# Design review: a minibinder for a Campylobacter polymerase nucleotidyl transferase domain-containing protein

The target is a polymerase nucleotidyl transferase domain-containing protein from Campylobacter.

Target sequence: MLGVTKLGLFGSYAKGKEDAFSDIDIVIETDAKKMVKSLGNPFLVVTFLDDFRKSVSDKFGVLVDICDTTSMSAQIKEELVKGAIYV

Starting binder sequence: MEEIIKRMEKLELEIFRRSSDRELRRLRREIRQELNLARILLRAYEAYEETGNPEEKLVEFREREAELKRFYEEQKRRFRRLRRRRQ

Modelled complex:
Amino acid sequence: MLGVTKLGLFGSYAKGKEDAFSDIDIVIETDAKKMVKSLGNPFLVVTFLDDFRKSVSDKFGVLVDICDTTSMSAQIKEELVKGAIYV
Amino acid sequence: MEEIIKRMEKLELEIFRRSSDRELRRLRREIRQELNLARILLRAYEAYEETGNPEEKLVEFREREAELKRFYEEQKRRFRRLRRRRQ
């Protein structure tokens, strides 16, 4: 995926504790320079990722969150996306 | 934009530490969703600035910042109402 350098799951789905109301929590890492260069517009980067989130949400019938951890310290990343499973 | 993102992060964390019911968890996830998009926009805009074109998009960036500030104030009010109902 354009400029997305890591893609994974975290939260209840990554731990196998999901229920009918569980959001799908997606973790990514991104190269913002590559994405902006390819799309030509920083707001299109936002649109692209939000459209991806909506597409997954529509396909699975649940809410989907995307969390970009690129700028997070290792300590904060471990706290917020602990147990992430990357694909 | 960084300042409002930091305020939003503090609000999300405050709600997370108190979230014991579905309504508070839903509020936190809505805030997290907007926060993730704001982080992505900030990083994409900063990367765009490095190309020497920042002024082309400054007005739109400021508008998105203002929208996020209004969203923040609305979610703060929702949190106060939900917290009051629980106390």

None of these binders has been made or tested, and every structure and effect on binding is a computed prediction.

## R43Y/F61L

Summary for R43Y/F61L: a large predicted setback. In the starting binder, R43 on helix 2 hydrogen-bonds to target T30, including its backbone, forms a salt bridge with D68 and rests against T70. Binder F61, on helix 3, only grazes target F43.

The mutant cannot be placed on the target with confidence, so there are no new contacts to compare. A rigid tyrosine may fit poorly where the flexible arginine lay, or leucine may support the binder's helices less well than phenylalanine. The pair does not separate these possibilities, and the starting design remains the current lead.

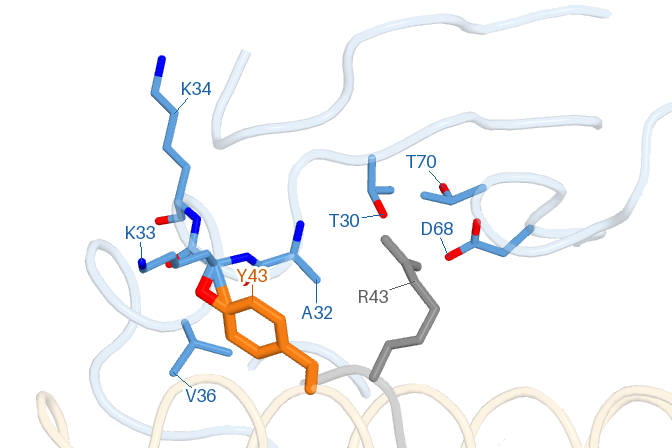
R43Y is shown near target T30, D68 and T70, with the old side chain in gray, the new one in orange and target residues in blue. The close-ups each come from a single predicted structure, whose polar contacts are dashed; the text goes by what most predictions agree on, which may be fewer bonds.

## R32K

The predicted outcome of R32K for engagement of the target is essentially no change. Binder R32, on helix 2, forms salt bridges with D25 and D65 on the target's strands. Lysine keeps the charge but has a smaller head group, and it pairs only with D65. The link to D25 therefore appears dispensable. The mutation is not carried forward.

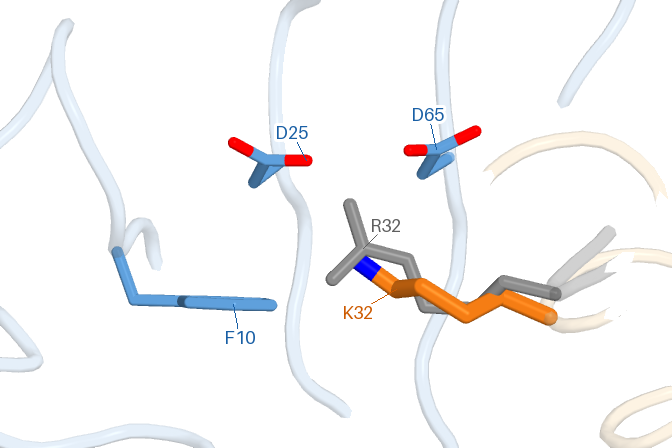
R32K is shown with target F10, D25 and D65.

## R29Q/R43H

Introducing R29Q/R43H is expected to leave binding to the target about intact. On binder helix 2, R29 gives up its salt bridges with target D23 and D25, and the neutral glutamine hydrogen-bonds to D23 instead. Histidine at binder position 43 loses the arginine's contacts with target T30, D68 and T70 and lies against A32.

That so much polar contact can go suggests it adds little net benefit, perhaps because exposed charges are already well satisfied by water. The current lead stays.

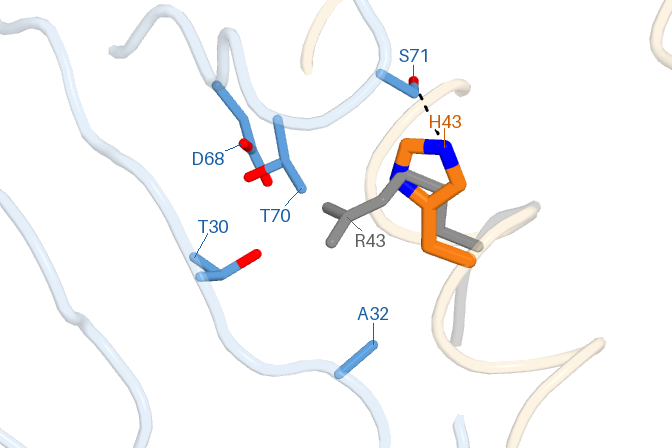
R43H is shown with target T30, A32, D68, T70 and S71.

## Y48F/K57E

The Y48F/K57E mutant is predicted to leave this binder about as able to bind the target. Phenylalanine at position 48 of helix 2 covers target V36 and P42 just as tyrosine does, which suggests that the ring matters more than the hydroxyl. On helix 3, binder residue 57 still lies against target F43 after its charge is reversed, plausibly through the carbon portion of the side chain.

Elsewhere, binder F61 gains contact with target F43, while binder R32, N36 and I40 lose touch with target D25, I66 and V46, respectively. Neither mutation is kept.

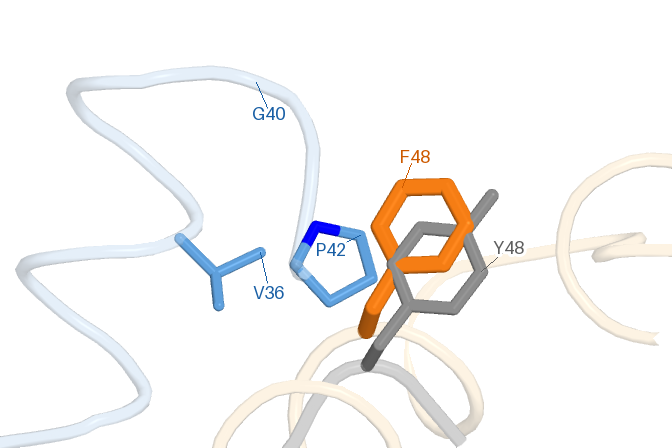
Y48F is shown with target V36, G40 and P42.

## Q33R/E50K

Summary for Q33R/E50K: a neutral change in predicted binding. Binder Q33, on helix 2, only brushes target R53, V64 and D65. Arginine reaches far enough to lie against R53, but brings positive charges together. Further along the helix, E50K removes the salt bridge to target K33, and the lysine finds no stable partner.

Both changes look electrostatically unfavorable, so the contacts do not readily explain the tolerance. The current lead is unchanged.

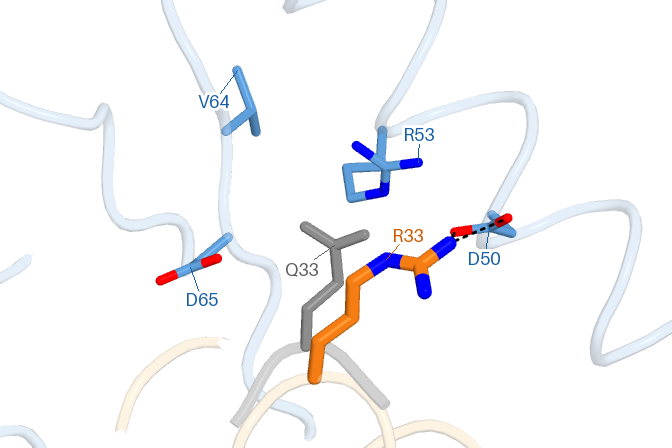
Q33R is shown with target D50, R53, V64 and D65.

## R29Y

The modelled outcome of R29Y for engagement of the target is no real change. The binder loses its salt bridges from this position to target D23 and D25. Tyrosine instead lays its ring against target L63 and D65 and hydrogen-bonds to R53 and the backbone of V64. Ring packing and hydrogen bonds seem to make an even trade for charge pairing in this background, and the current lead keeps R29.

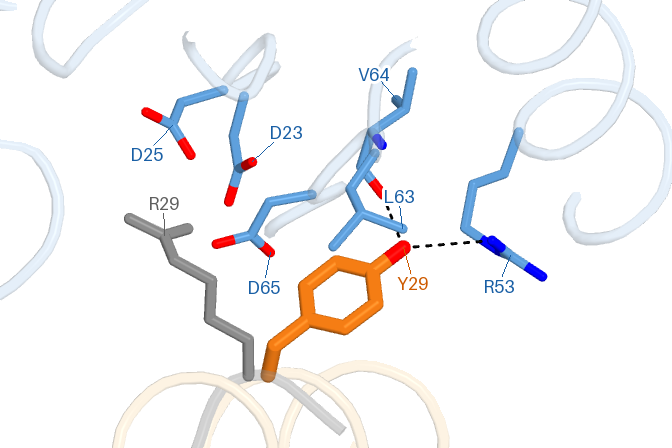
R29Y is shown with target D23, D25, R53, L63, V64 and D65.

## Q33Y/L41Y

Introducing Q33Y/L41Y is predicted to lower binding to the target. Locally, both helix 2 mutations look productive. Binder Y33 hydrogen-bonds to target D50 and R53 and packs against R53, while Y41 adds target P42 to the leucine's contacts with F43 and V46.

However, binder N36 loses its packing with target I66, I40 with V46, and K57 with F43. The larger rings may hold the binder slightly out of position, although neither can be blamed individually. The pair is dropped.

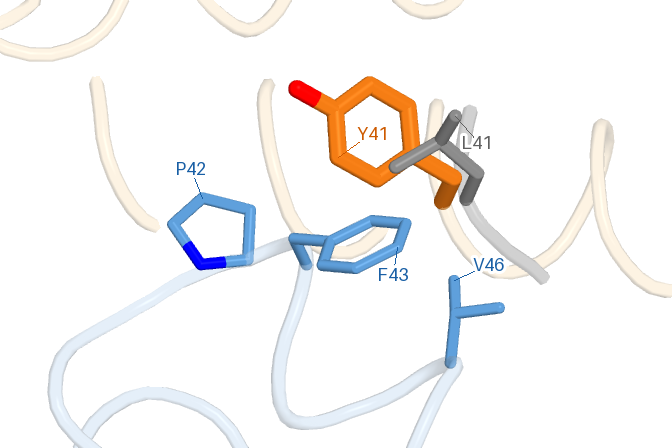
L41Y is shown with target P42, F43 and V46.

## R43L

The R43L mutant is expected to leave this binder roughly as able to bind the target. Leucine cannot reproduce the arginine's hydrogen bonds to target T30 or its salt bridge with D68, and it settles against T70 and S71 in a target loop. This single mutation indicates that the polar network is replaceable. Losing that network is thus unlikely to be the whole reason for the R43Y/F61L result. The current lead retains R43.

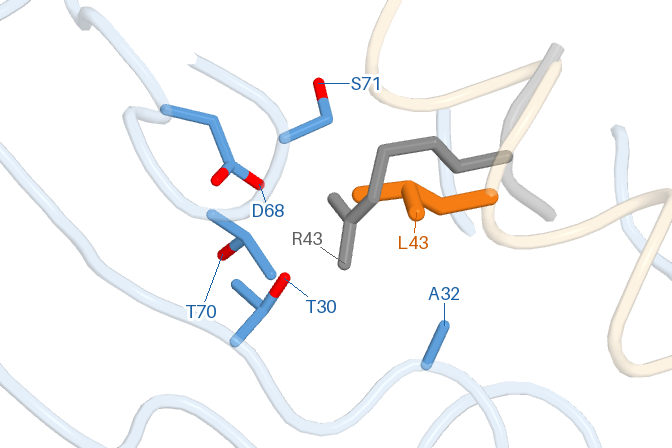
R43L is shown with target T30, A32, D68, T70 and S71.

## Q33R/L41M

Summary for Q33R/L41M: a predicted neutral change. Binder R33 again sits against the like charge of target R53, this time also forming a salt bridge with D65. Methionine at binder position 41 preserves the leucine's contacts with target F43 and V46, as suits a flexible nonpolar chain of similar size.

Binder Y45 and F61 gain contact with target F43, but R32 loses target D25 and N36 comes away from I66 and C67. Gains and losses may cancel, and the starting design is still the current lead.

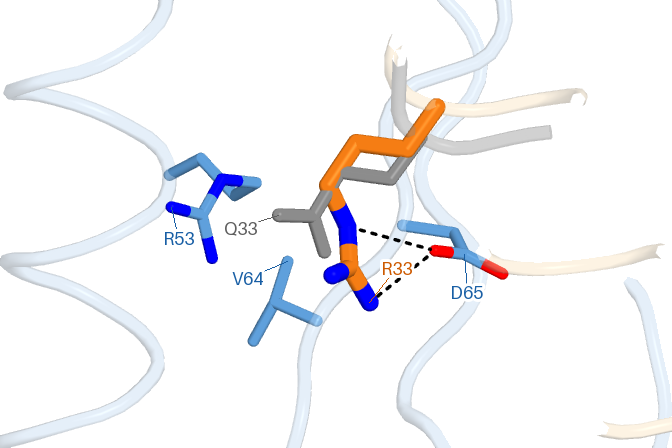
Q33R is shown with target R53, V64 and D65.

## Q33H/K57F

The predicted outcome of Q33H/K57F for engagement of the target is an improvement. Histidine at binder position 33 turns a glancing contact into packing against target R53, with a compact and usually uncharged ring. On helix 3, K57 meets only target F43, whereas F57 spreads across N41, P42 and F43. Binder L41 also gains target P42, while R64 loses its packing with F43.

An aromatic ring is a natural partner for proline and phenylalanine, so better coverage of that patch is a plausible explanation, though neither mutation is tried alone. Both are carried forward as the current lead.

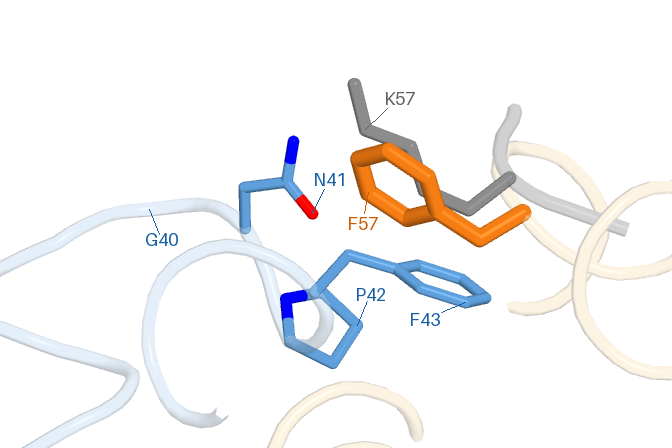
K57F is shown with target G40, N41, P42 and F43.

## N36E/I40M

Introducing N36E/I40M is expected to leave binding to the target largely intact. In the current lead, N36 on helix 2 packs against target I66 and C67 and hydrogen-bonds to the I66 backbone. Glutamate keeps the packing and moves the hydrogen bond to the backbone of D68. One turn away, binder I40 sits against target V45, V46, L49 and D68. Methionine keeps the nonpolar partners and exchanges D68 for T30. With no evident gain, the pair is set aside.

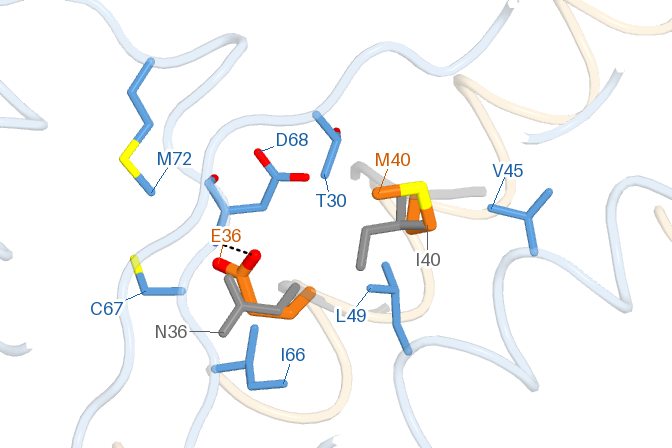
N36E/I40M is shown with target T30, V45, L49, I66, C67, D68 and M72.

## I40M

The I40M mutant is predicted to leave this binder less able to bind the target. Methionine again touches target T30, V45, V46 and L49 and loses D68, so the contacts alone do not explain the difference from the double mutant. Branched isoleucine may fit this hydrophobic site better and cost less to immobilize. The comparison also suggests that N36E offsets the penalty of methionine. The current lead keeps I40.

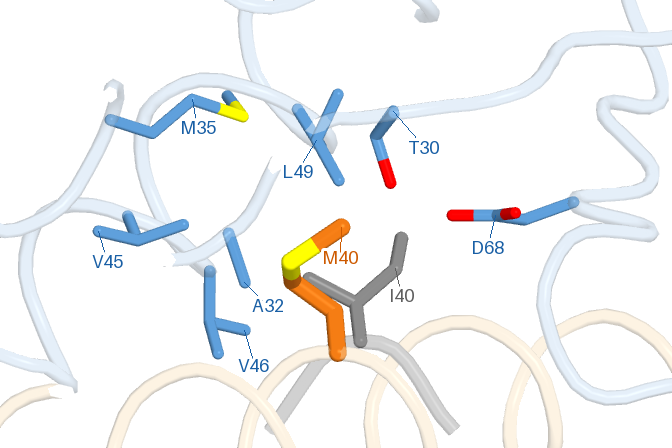
I40M is shown with target T30, A32, M35, V45, V46, L49 and D68.

## L37K

Summary for L37K: a neutral change, as modelled. Binder L37, on helix 2, lies against V46 and D50 of the facing target helix. Lysine keeps V46, probably using its carbon chain, but loses D50 and forms no salt bridge with it. A nearby opposite charge evidently does not guarantee a pairing. The mutation is not retained.

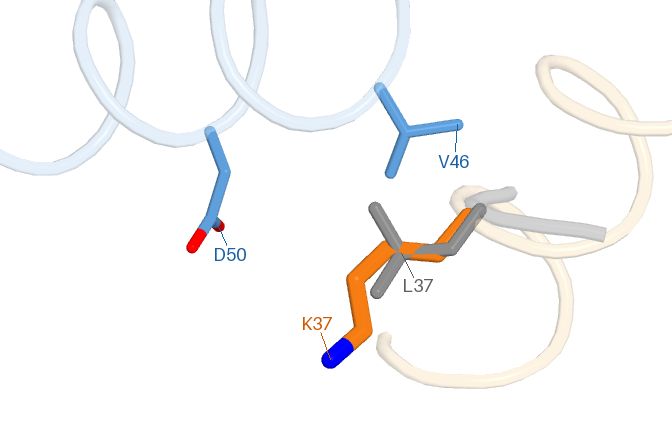
L37K is shown with target V46 and D50.

## R29Y/R39H

The computed outcome of R29Y/R39H for engagement of the target is an improvement. Binder Y29 gives up the arginine's salt bridge with target D23 and packs against D23 and D65. Also on helix 2, R39H trades packing on target M72 for packing and a hydrogen bond with S71.

The changes extend beyond these sites. Binder R25 pairs with target D23, R28 pairs with D65, and L13 on helix 1 reaches I76. Meanwhile binder R32 loses its salt bridges with target D25 and D65, and I40 loses D68. Since R29Y is neutral in the starting design, the gain may come from R39H, from the combination, or from the Q33H/K57F background. This mutant becomes the current lead.

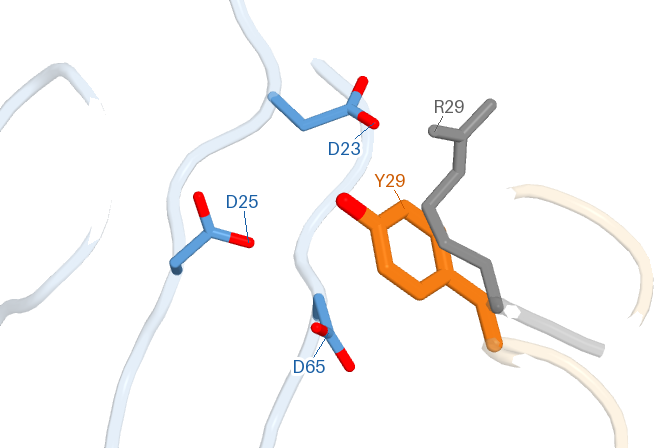
R29Y is shown with target D23, D25 and D65.

## E12F/F61T

Introducing E12F/F61T is predicted to lower binding to the target sharply. Binder E12, on helix 1, only skims target L80, and phenylalanine finds no lasting contact there. Threonine at binder position 61 stays as marginal to target F43 as the residue it replaces. Binder L13 loses target L80, and R25 and R28 lose their salt bridges. In exchange, binder Y29 hydrogen-bonds to the target V64 backbone and R32 contacts F10 and D65.

Contacts at the mutated sites do not account for so large a drop. Both mutants that replace F61 fare very poorly, hinting that its ring supports the binder's fold, but each carries another mutation. The current lead stands.

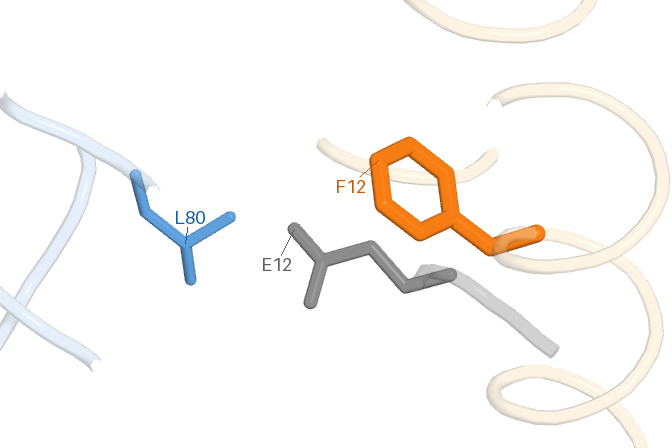
E12F is shown with target L80.

## Y29R

The Y29R mutant is expected to leave this binder less able to bind the target. The restored arginine still packs against target D23 and D65 and regains a salt bridge with D23, but binder R25 loses its own bridge to that residue. The arginines may be competing for the same carboxylate, so the added charge brings no extra pairing. This reversion shows that tyrosine is favored in the present background, despite being neutral in the starting design. Y29 stays.

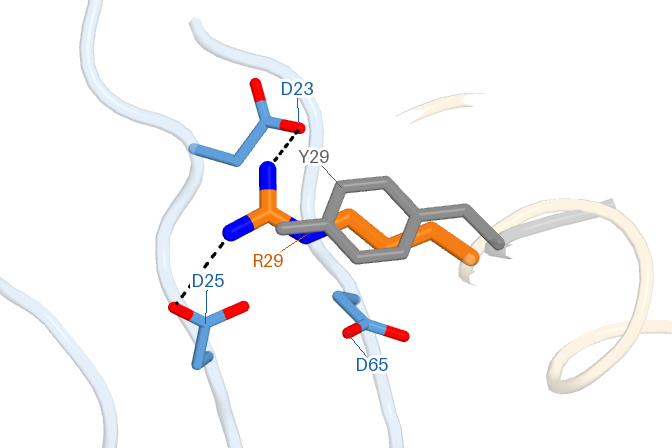
Y29R is shown with target D23, D25 and D65.

## R64Y

Summary for R64Y: a predicted improvement. In the current lead, R64 on helix 3 makes only slight contact with target F43. Tyrosine packs against it, probably giving that aromatic ring better cover than a flexible, charged chain can. Elsewhere, binder R22 and Y29 gain packing with target L63 and H33 with D50, while the hydrogen bonds from binder H33 to target R53 and from H39 to S71 disappear. The gain belongs to this single mutation, which is carried forward.

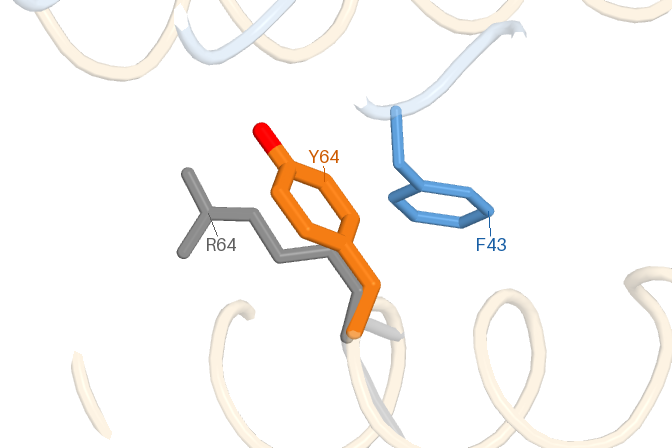
R64Y is shown with target F43.

## The resulting design

The best design carries R29Y/Q33H/R39H/K57F/R64Y. It is predicted to bind far better than the starting design, with a confidently modelled interface.

Final binder sequence: MEEIIKRMEKLELEIFRRSSDRELRRLRYEIRHELNLAHILLRAYEAYEETGNPEEFLVEFREYEAELKRFYEEQKRRFRRLRRRRQ

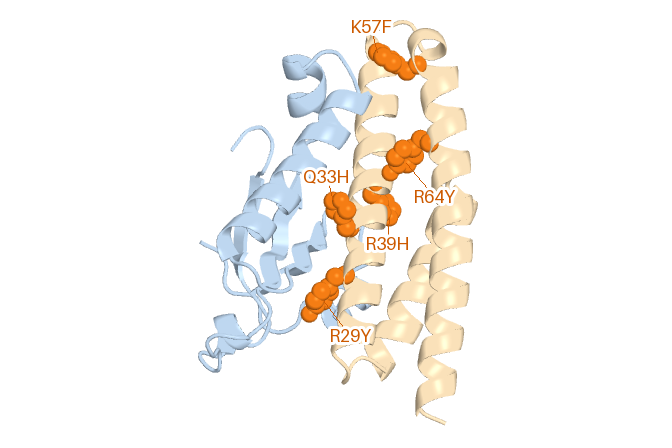
The whole final complex is shown with the target in pale blue, the binder in pale orange and the side chains that differ from the start as orange spheres.

## What this target wants from a binder

The predictions favor close nonpolar coverage of the target helix carrying P42, F43, V45, V46 and L49. Binder helix 2 supplies L37, I40, L41, A44, Y45 and Y48, with isoleucine preferred to methionine at position 40. From helix 3, they favor aromatic residues around target F43. The evidence is direct for Y64, while F57 gains only in company with the compact H33 beside target D50 and R53.

At the acidic patch of target D23 and D65, the favored arrangement is a tyrosine at binder position 29, with R25 and R28 providing the salt bridges. Binder N36 hydrogen-bonds to the backbone of the target's I66 to D68 strand, and H39 rests against S71. On helix 1, binder L13 and F16 cover target I76, E79 and L80, and R17 pairs with E79, although these binder positions are not varied.

Individual salt bridges appear less important, since those from binder positions 32, 43 and 50 can be reduced or lost with little predicted effect. The predictions disfavor tyrosines at binder positions 33 and 41 together, I40M alone, and a return to R29 in the improved background. They most strongly disfavor R43Y/F61L and E12F/F61T, so keeping binder F61 is the cautious choice even where it seems to have little contact with the target.